# An antibody Fv against a Rhizobium meliloti helix-turn-helix regulator

A lone tryptophan marks one side of the binding site on this helix-turn-helix transcriptional regulator from Rhizobium meliloti. Around it lie helices bearing glutamates and arginines, and a short glycine-isoleucine-cysteine loop. The structures here were modeled, and each verdict on binding was predicted from the modeled interface rather than measured.

Target sequence: MNQQDCIERLRMRPAPRTFGHYDHNYQTISERQKEIIWLLSTGKEHQDIAEMLGICLMTVTRHLQRAKNATGCPTTTALIAHCLRRGIIQ

Starting Fv: VH: EVQLVESGGVVVQPGGSLRLSCAASGFTLSRYEMSWVRQAPGKGLEWVSLISEVLSSKYYADSVKGRFTISRDNSKNSLYLQMSSLRAEDTALYYCASGGVYRVGGEKYRMDVWGKGTTVTVSS VL: DIQMTQSPSSLSASVGDRVTITCQASQVVYSDVNWYQQKPGKAPKLLIYDASNLHTGVPSRFSGSGSGTDFTFTISSLQPEDIATYYCQQKDDEPYTFGPGTKVDIK

Backbone model:
């Protein structure tokens, strides 16, 4: 494979998703999920959030996993950053 | 003491609009999760709407989405339910309820305050 | 939406009897279930929160258990003042649906 063929294969890679390209994904994040993500962004821990909302810790974890799945974010840190960059939370 | 008082329930025609009010006393309404729960005559409880104390996020039952709007006025310590496109099945006693968690002396408690309800009748 | 069912829809029992009401969620709600009592002509009252915790001031004859999808509410010794309709409610995911209720009467 020469250098030009390698360059052509790299150019066929999908472009990174842009903010507007994920509108339906960010629209499927529930309002409760946004609130949980916002609380995390202020430094609250999962247990603190569960106690504040009057729900069990596993329910908080499930909301976050659903939000990660909906956005394609592999970690909670990535999820928080994604939501801030996209204006999903402030 | 702590109290919730609903008002605004009347007889209204199908397709009409109505605003329910709920005045809180003895506590600051914006610090708690606030809900509207309704009960049709002879029927069970139906959760209608909620406004969150965290970000004032608003939640609705599917049966009322797009027709009802929950809101709160912190200066009046009051909760509202703006209802539009009313239907016969919206006929019910509407309760205002406070929920959520509060702390006294480091111990956690559940808020559970209900009004007596206000009756909405949708009838031609 | 999460559907809640209750069993039985009504029951009659004698003073002093143990009364058991069950509630089932259409999907996992972990322990996010509350139990309410509603006496005729009155607003509902929270008895049990998070499946098993007694709300402040609630008599110890009331109890709750369960997790996941199956929940049980028990009155260990039925009293005349316990004539009411009892509702479960899930608080796992909005909308926070109620069960259809169980009417409890004294024989």

HC and LC denote the binder's heavy and light chains, each numbered sequentially rather than by an antibody scheme. Each variant was compared with the parent sequence, meaning the best design up to that point.

Variant 1. HC Leu55→Ile + LC Asp92→Asn scored below the parent sequence. In CDR-H2, Leu55 had rested against target Glu35 and Trp38. In CDR-L3, Asp92 had formed a salt bridge with target Arg62 and hydrogen bonds to Thr59 and, through its backbone, His63. The variant could not be placed reliably on the target, so neither swap could be singled out.

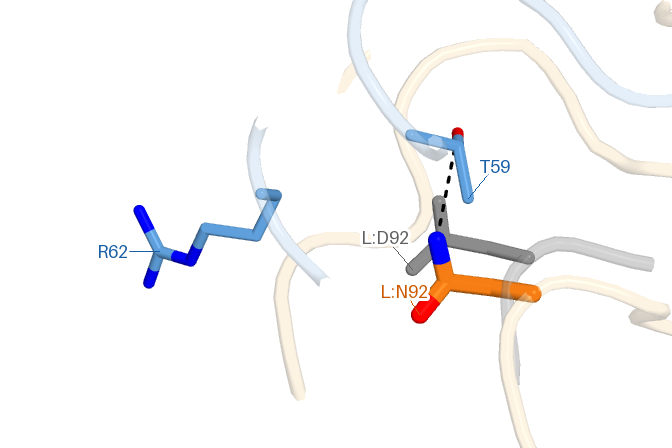
LC Asp92→Asn near target Thr59 and Arg62, with the old side chain gray, the new one orange and target residues blue. Throughout, dashed lines are the polar contacts of just the one model drawn; a bond that most other predictions lack is treated as absent in the text.

Variant 2. With LC Asp92→Ala, predicted affinity increased greatly. Alanine gave up the bonds to target Thr59 and Arg62 but kept the backbone bond to His63, while LC Asp32 gained packing against target Cys56. Burying a carboxylate means stripping away its water, and here that cost may have outweighed its bonds. The swap was carried forward.

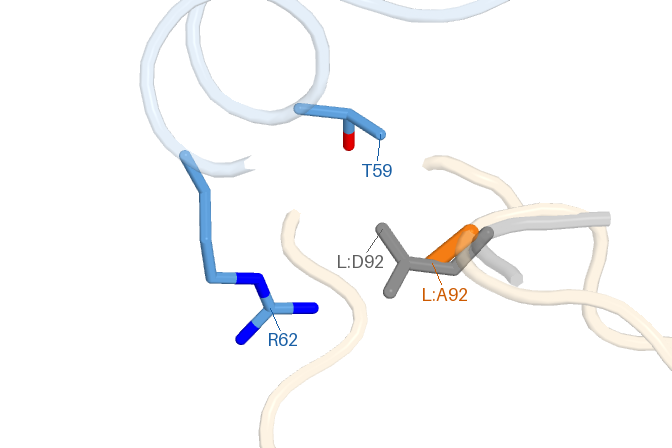
LC Asp92→Ala beside target Thr59 and Arg62.

Variant 3. HC Glu33→Phe scored about level with the parent sequence and was not kept. This CDR-H1 position traded a salt bridge with target Arg32 for a glancing contact with Leu53, and LC Glu94 also lost its bridge to Arg32. New hydrogen bonds from HC Tyr59 to target Glu35 and from LC Lys91 to the target Gly54 backbone may have compensated.

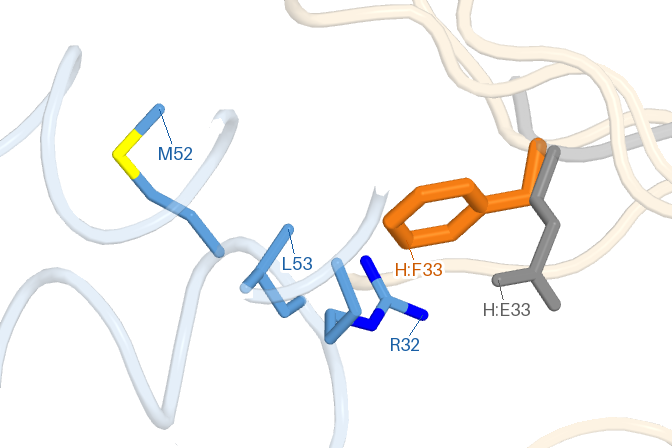
HC Glu33→Phe with target Arg32, Met52 and Leu53.

Variant 4. HC Glu107→Lys + LC Tyr30→Phe outperformed the parent sequence in silico. Position 107, in CDR-H3, had no lasting target contact in either form, and neighboring HC Lys108 lost its salt bridge to target Glu51. In CDR-L1, Phe30 covered target Cys56, Met58, Thr59 and Arg62 just as tyrosine had, suggesting that the hydroxyl was dispensable. The contacts did not reveal which swap helped, and both were retained.

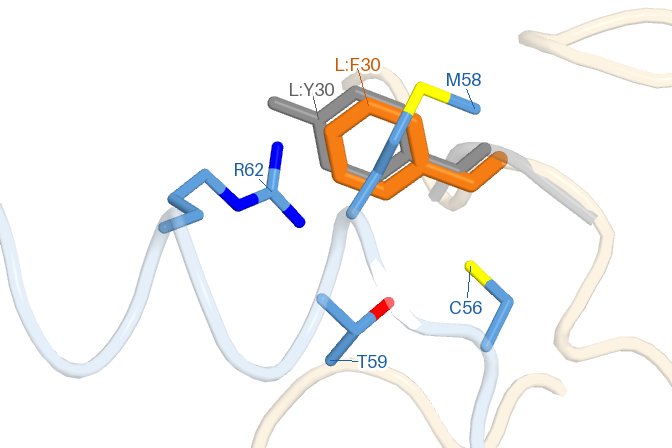
LC Tyr30→Phe against target Cys56, Met58, Thr59 and Arg62.

Variant 5. HC Arg110→Tyr was computed to be unfavorable. The CDR-H3 arginine had lain against Gly54 in the target's loop, whereas tyrosine found no stable contact. A long, flexible side chain probably reached this surface more easily than a rigid ring.

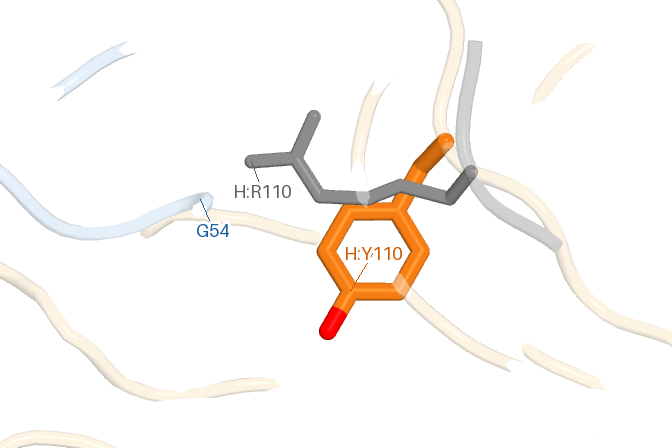
HC Arg110→Tyr near target Gly54.

Variant 6. Predicted affinity decreased with LC Phe30→His. Histidine still packed against target Cys56, Met58 and Thr59, but no longer against Arg62. Its smaller, more polar ring seemed a poorer cover for this partly hydrophobic patch.

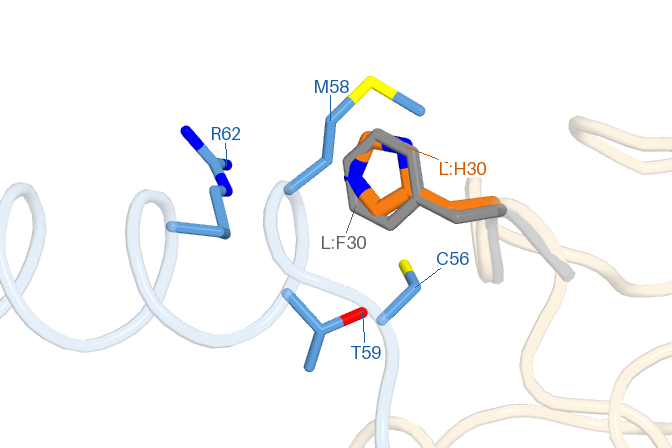
LC Phe30→His facing target Cys56, Met58, Thr59 and Arg62.

Variant 7. LC Phe30→Asp + LC Ala92→Asp scored far below the parent sequence. No dependable pose emerged to show what became of the ring's packing or the backbone bond to target His63. Losing the aromatic ring and restoring Asp92 were both plausible causes, given variants 6 and 2, even though target Arg62 offered an opposite charge nearby.

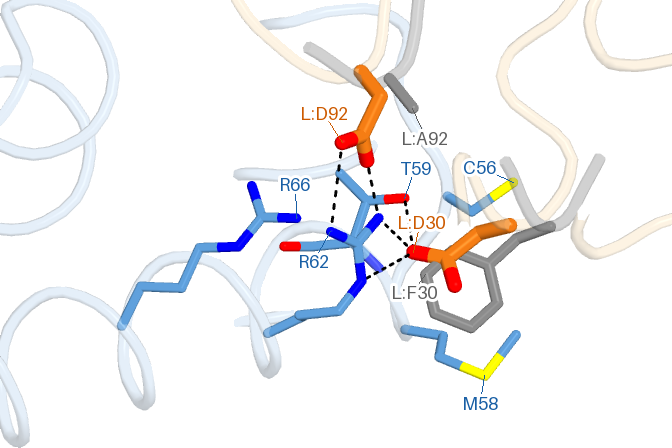
LC Phe30→Asp + LC Ala92→Asp with target Cys56, Met58, Thr59, Arg62 and Arg66.

Variant 8. LC Val29→Leu + LC Ser31→Tyr underperformed in silico. Valine had brushed target Thr59 and Arg62, and leucine brushed only Arg62. Tyr31 packed against target Cys56 and Met58, where serine had only grazed Cys56. The added contact did not explain the decline, although extra bulk on both sides of LC Phe30 may have strained CDR-L1.

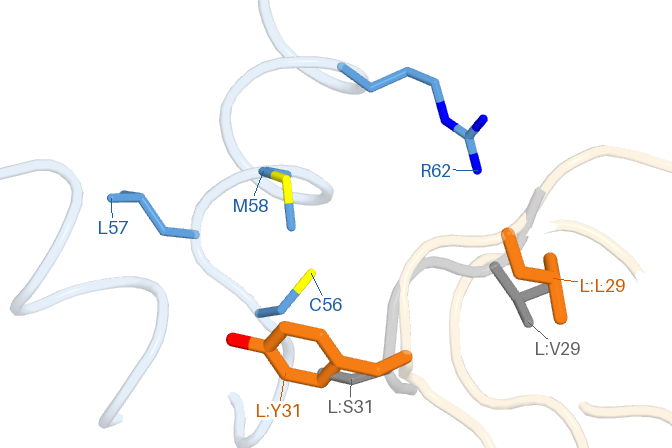
LC Val29→Leu + LC Ser31→Tyr near target Cys56, Leu57, Met58 and Arg62.

Variant 9. HC Val54→Tyr + LC Val29→Glu was computed to be strongly unfavorable. Val54 had nestled against target Glu35, Trp38 and Leu39; tyrosine left Trp38 and reached Met52 and Leu53. Glu29 gained a salt bridge to target Arg62, but HC Ser57 lost its hold on target Glu35, and LC Glu94 its bridge to target Arg32. The large ring may have displaced CDR-H2, though the glutamate could also have been responsible.

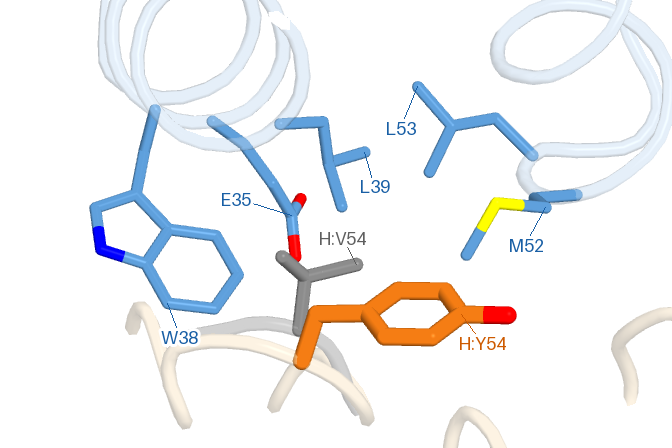
HC Val54→Tyr among target Glu35, Trp38, Leu39, Met52 and Leu53.

Variant 10. LC Tyr96→Arg scored above the parent sequence. In CDR-L3, a hydrogen bond to target Arg32 gave way to two positive charges in close proximity, and HC Glu33 lost its bridge to that target residue. These local changes did not explain the gain. It may have arisen elsewhere, since HC Lys108 regained its salt bridge to target Glu51 and LC Lys91 bonded to the target Gly54 backbone. Arg96 joined the parent sequence.

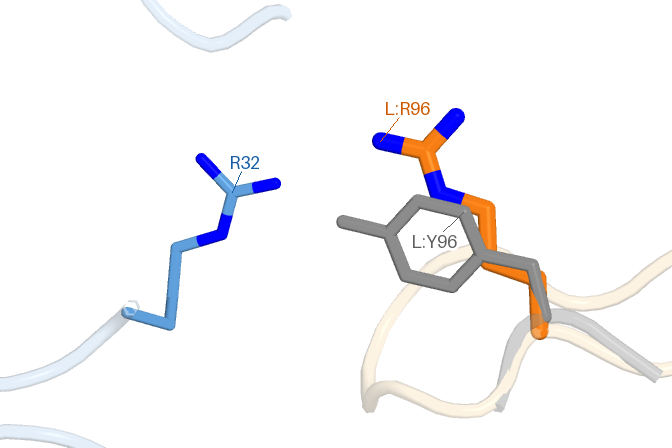
LC Tyr96→Arg next to target Arg32.

Variant 11. LC Ala92→Ser left predicted affinity essentially unchanged, so alanine stayed. Serine kept the backbone bond to target His63 and added hydrogen bonds to Thr59 and Arg62, while LC Asp93 lost a salt bridge to Arg62. Being small and uncharged appeared to matter more here than making extra bonds.

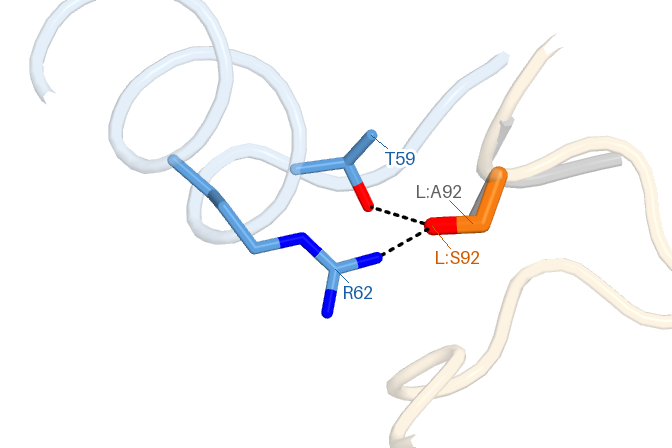
LC Ala92→Ser beside target Thr59 and Arg62.

Variant 12. HC Ser52→Arg underperformed the parent sequence in silico. In CDR-H2, serine's hydrogen bond to target Glu35 became a salt bridge, but the new charge also lay near target Arg32. HC Val54 lost its packing on target Glu35 and Leu39, and HC Leu55 its backbone bond to Glu35. Crowding and repulsion probably outweighed the bridge.

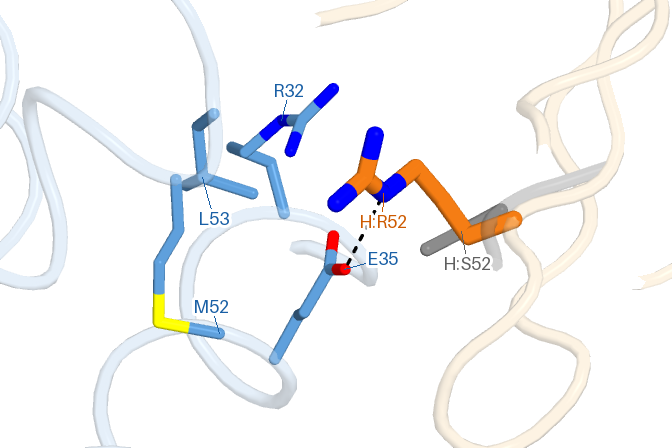
HC Ser52→Arg with target Arg32, Glu35, Met52 and Leu53, the old binder superimposed on the new pose.

Variant 13. Predicted affinity decreased sharply with LC Asp32→Glu + LC Glu94→Tyr. In CDR-L1, Glu32 kept aspartate's packing on target Ile55 and Cys56 and its hydrogen bonds to Thr59 and the Cys56 backbone. In CDR-L3, Tyr94 replaced a salt bridge to target Arg32 with packing alone. Bonds to target Glu35, Glu51 and His63 also vanished elsewhere. Either the missing charge or the longer side chain at LC position 32 could have unsettled the interface.

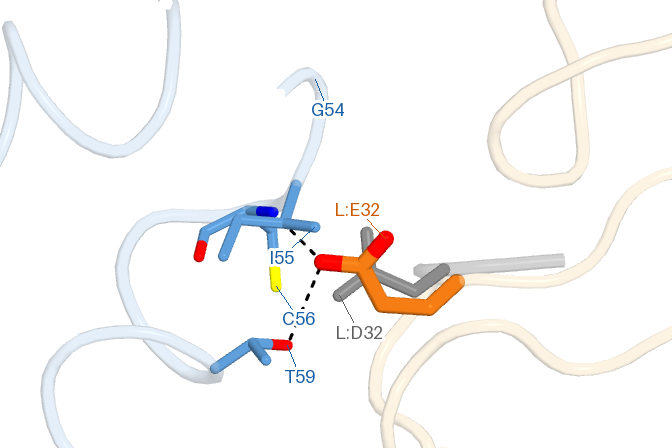
LC Asp32→Glu against target Gly54, Ile55, Cys56 and Thr59.

Variant 14. HC Tyr59→Phe + LC Asp32→Tyr scored far below the parent sequence, and its binding position was uncertain. In CDR-H2, Tyr59 had packed against target Glu31 and Arg32 and bonded to the Arg32 backbone. Phenylalanine lacked the hydroxyl likely to make that bond, while tyrosine may have been too bulky for Asp32's place beside the target loop. Their effects could not be separated.

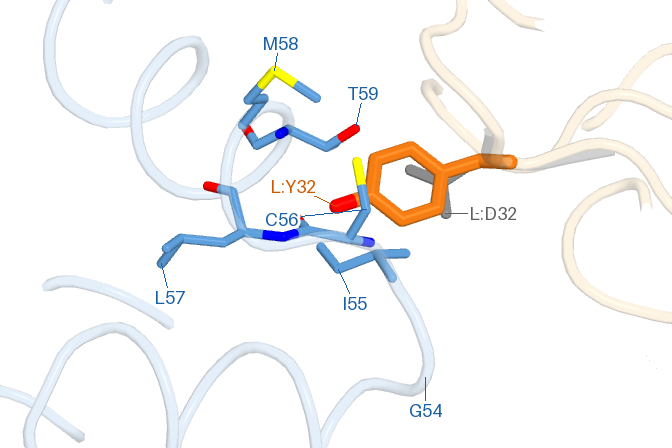
LC Asp32→Tyr with target Gly54, Ile55, Cys56, Leu57, Met58 and Thr59, the variant superimposed on the earlier design's pose.

Variant 15. LC Asp93→Glu was computed to be roughly neutral and was not adopted. Both acids bridged from CDR-L3 to target Arg62 and Arg66, whose flexible side chains presumably accommodated the extra length.

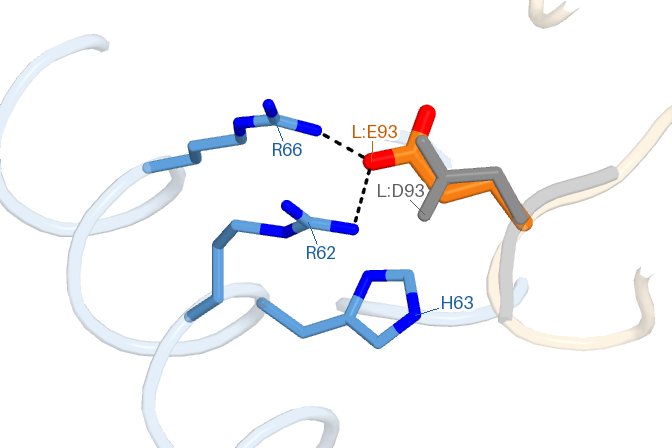
LC Asp93→Glu near target Arg62, His63 and Arg66.

Variant 16. LC Val29→Trp was computed to be unfavorable. Tryptophan packed against target Thr59, Arg62 and Arg66, far exceeding valine's light touch, so the contacts did not account for the result. All three variants that replaced this valine fared worse, suggesting that it helped shape CDR-L1.

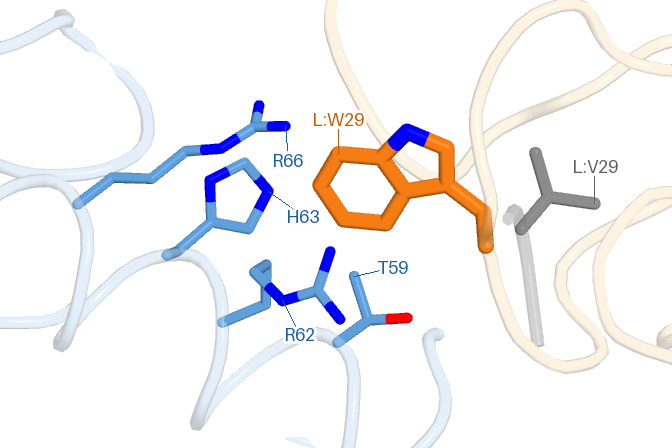
LC Val29→Trp with target Thr59, Arg62, His63 and Arg66.

The best design overall was variant 10, carrying HC Glu107→Lys + LC Tyr30→Phe + LC Asp92→Ala + LC Tyr96→Arg. It scored far above the starting Fv, and its interface was predicted with confidence.

Final Fv: VH: EVQLVESGGVVVQPGGSLRLSCAASGFTLSRYEMSWVRQAPGKGLEWVSLISEVLSSKYYADSVKGRFTISRDNSKNSLYLQMSSLRAEDTALYYCASGGVYRVGGKKYRMDVWGKGTTVTVSS VL: DIQMTQSPSSLSASVGDRVTITCQASQVVFSDVNWYQQKPGKAPKLLIYDASNLHTGVPSRFSGSGSGTDFTFTISSLQPEDIATYYCQQKADEPRTFGPGTKVDIK

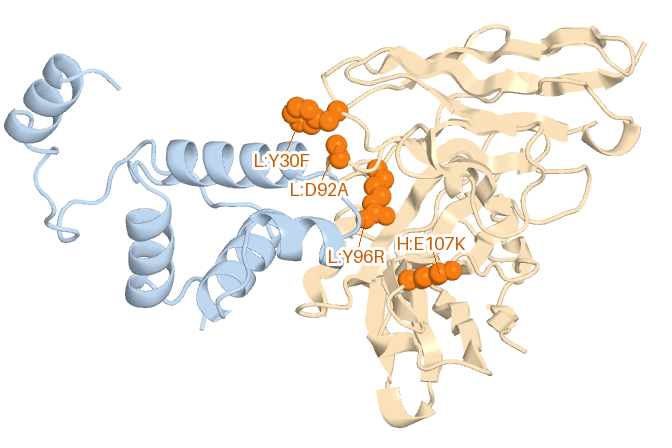
The whole final complex, with the target pale blue, the binder pale orange and side chains that differ from the start as orange spheres.

Around target Glu35 and Trp38, the predictions favored the original CDR-H2: small hydrogen-bonding HC Ser52 and Ser57, aliphatic Val54 and Leu55, and Tyr59 reaching target Glu31 and Arg32. Across the target loop and the helix after it, they favored a nonpolar aromatic ring at LC 30, a short acid at LC 32 and a small uncharged residue at LC 92. Charged pairs completed the modeled interface: HC Arg103 and Lys108 with target Glu51, either acid at LC 93 with target Arg62 and Arg66, and LC Glu94 with target Arg32. Arginine was preferred to tyrosine at both HC 110 and LC 96, the latter despite a like charge nearby.

The predictions argued against aspartate at LC 92, histidine at LC 30, arginine at HC 52 and larger residues at LC 29. Paired swaps also cast doubt on added bulk at HC 54 and LC 32. On this target, an extra salt bridge or more packing did not by itself raise predicted affinity.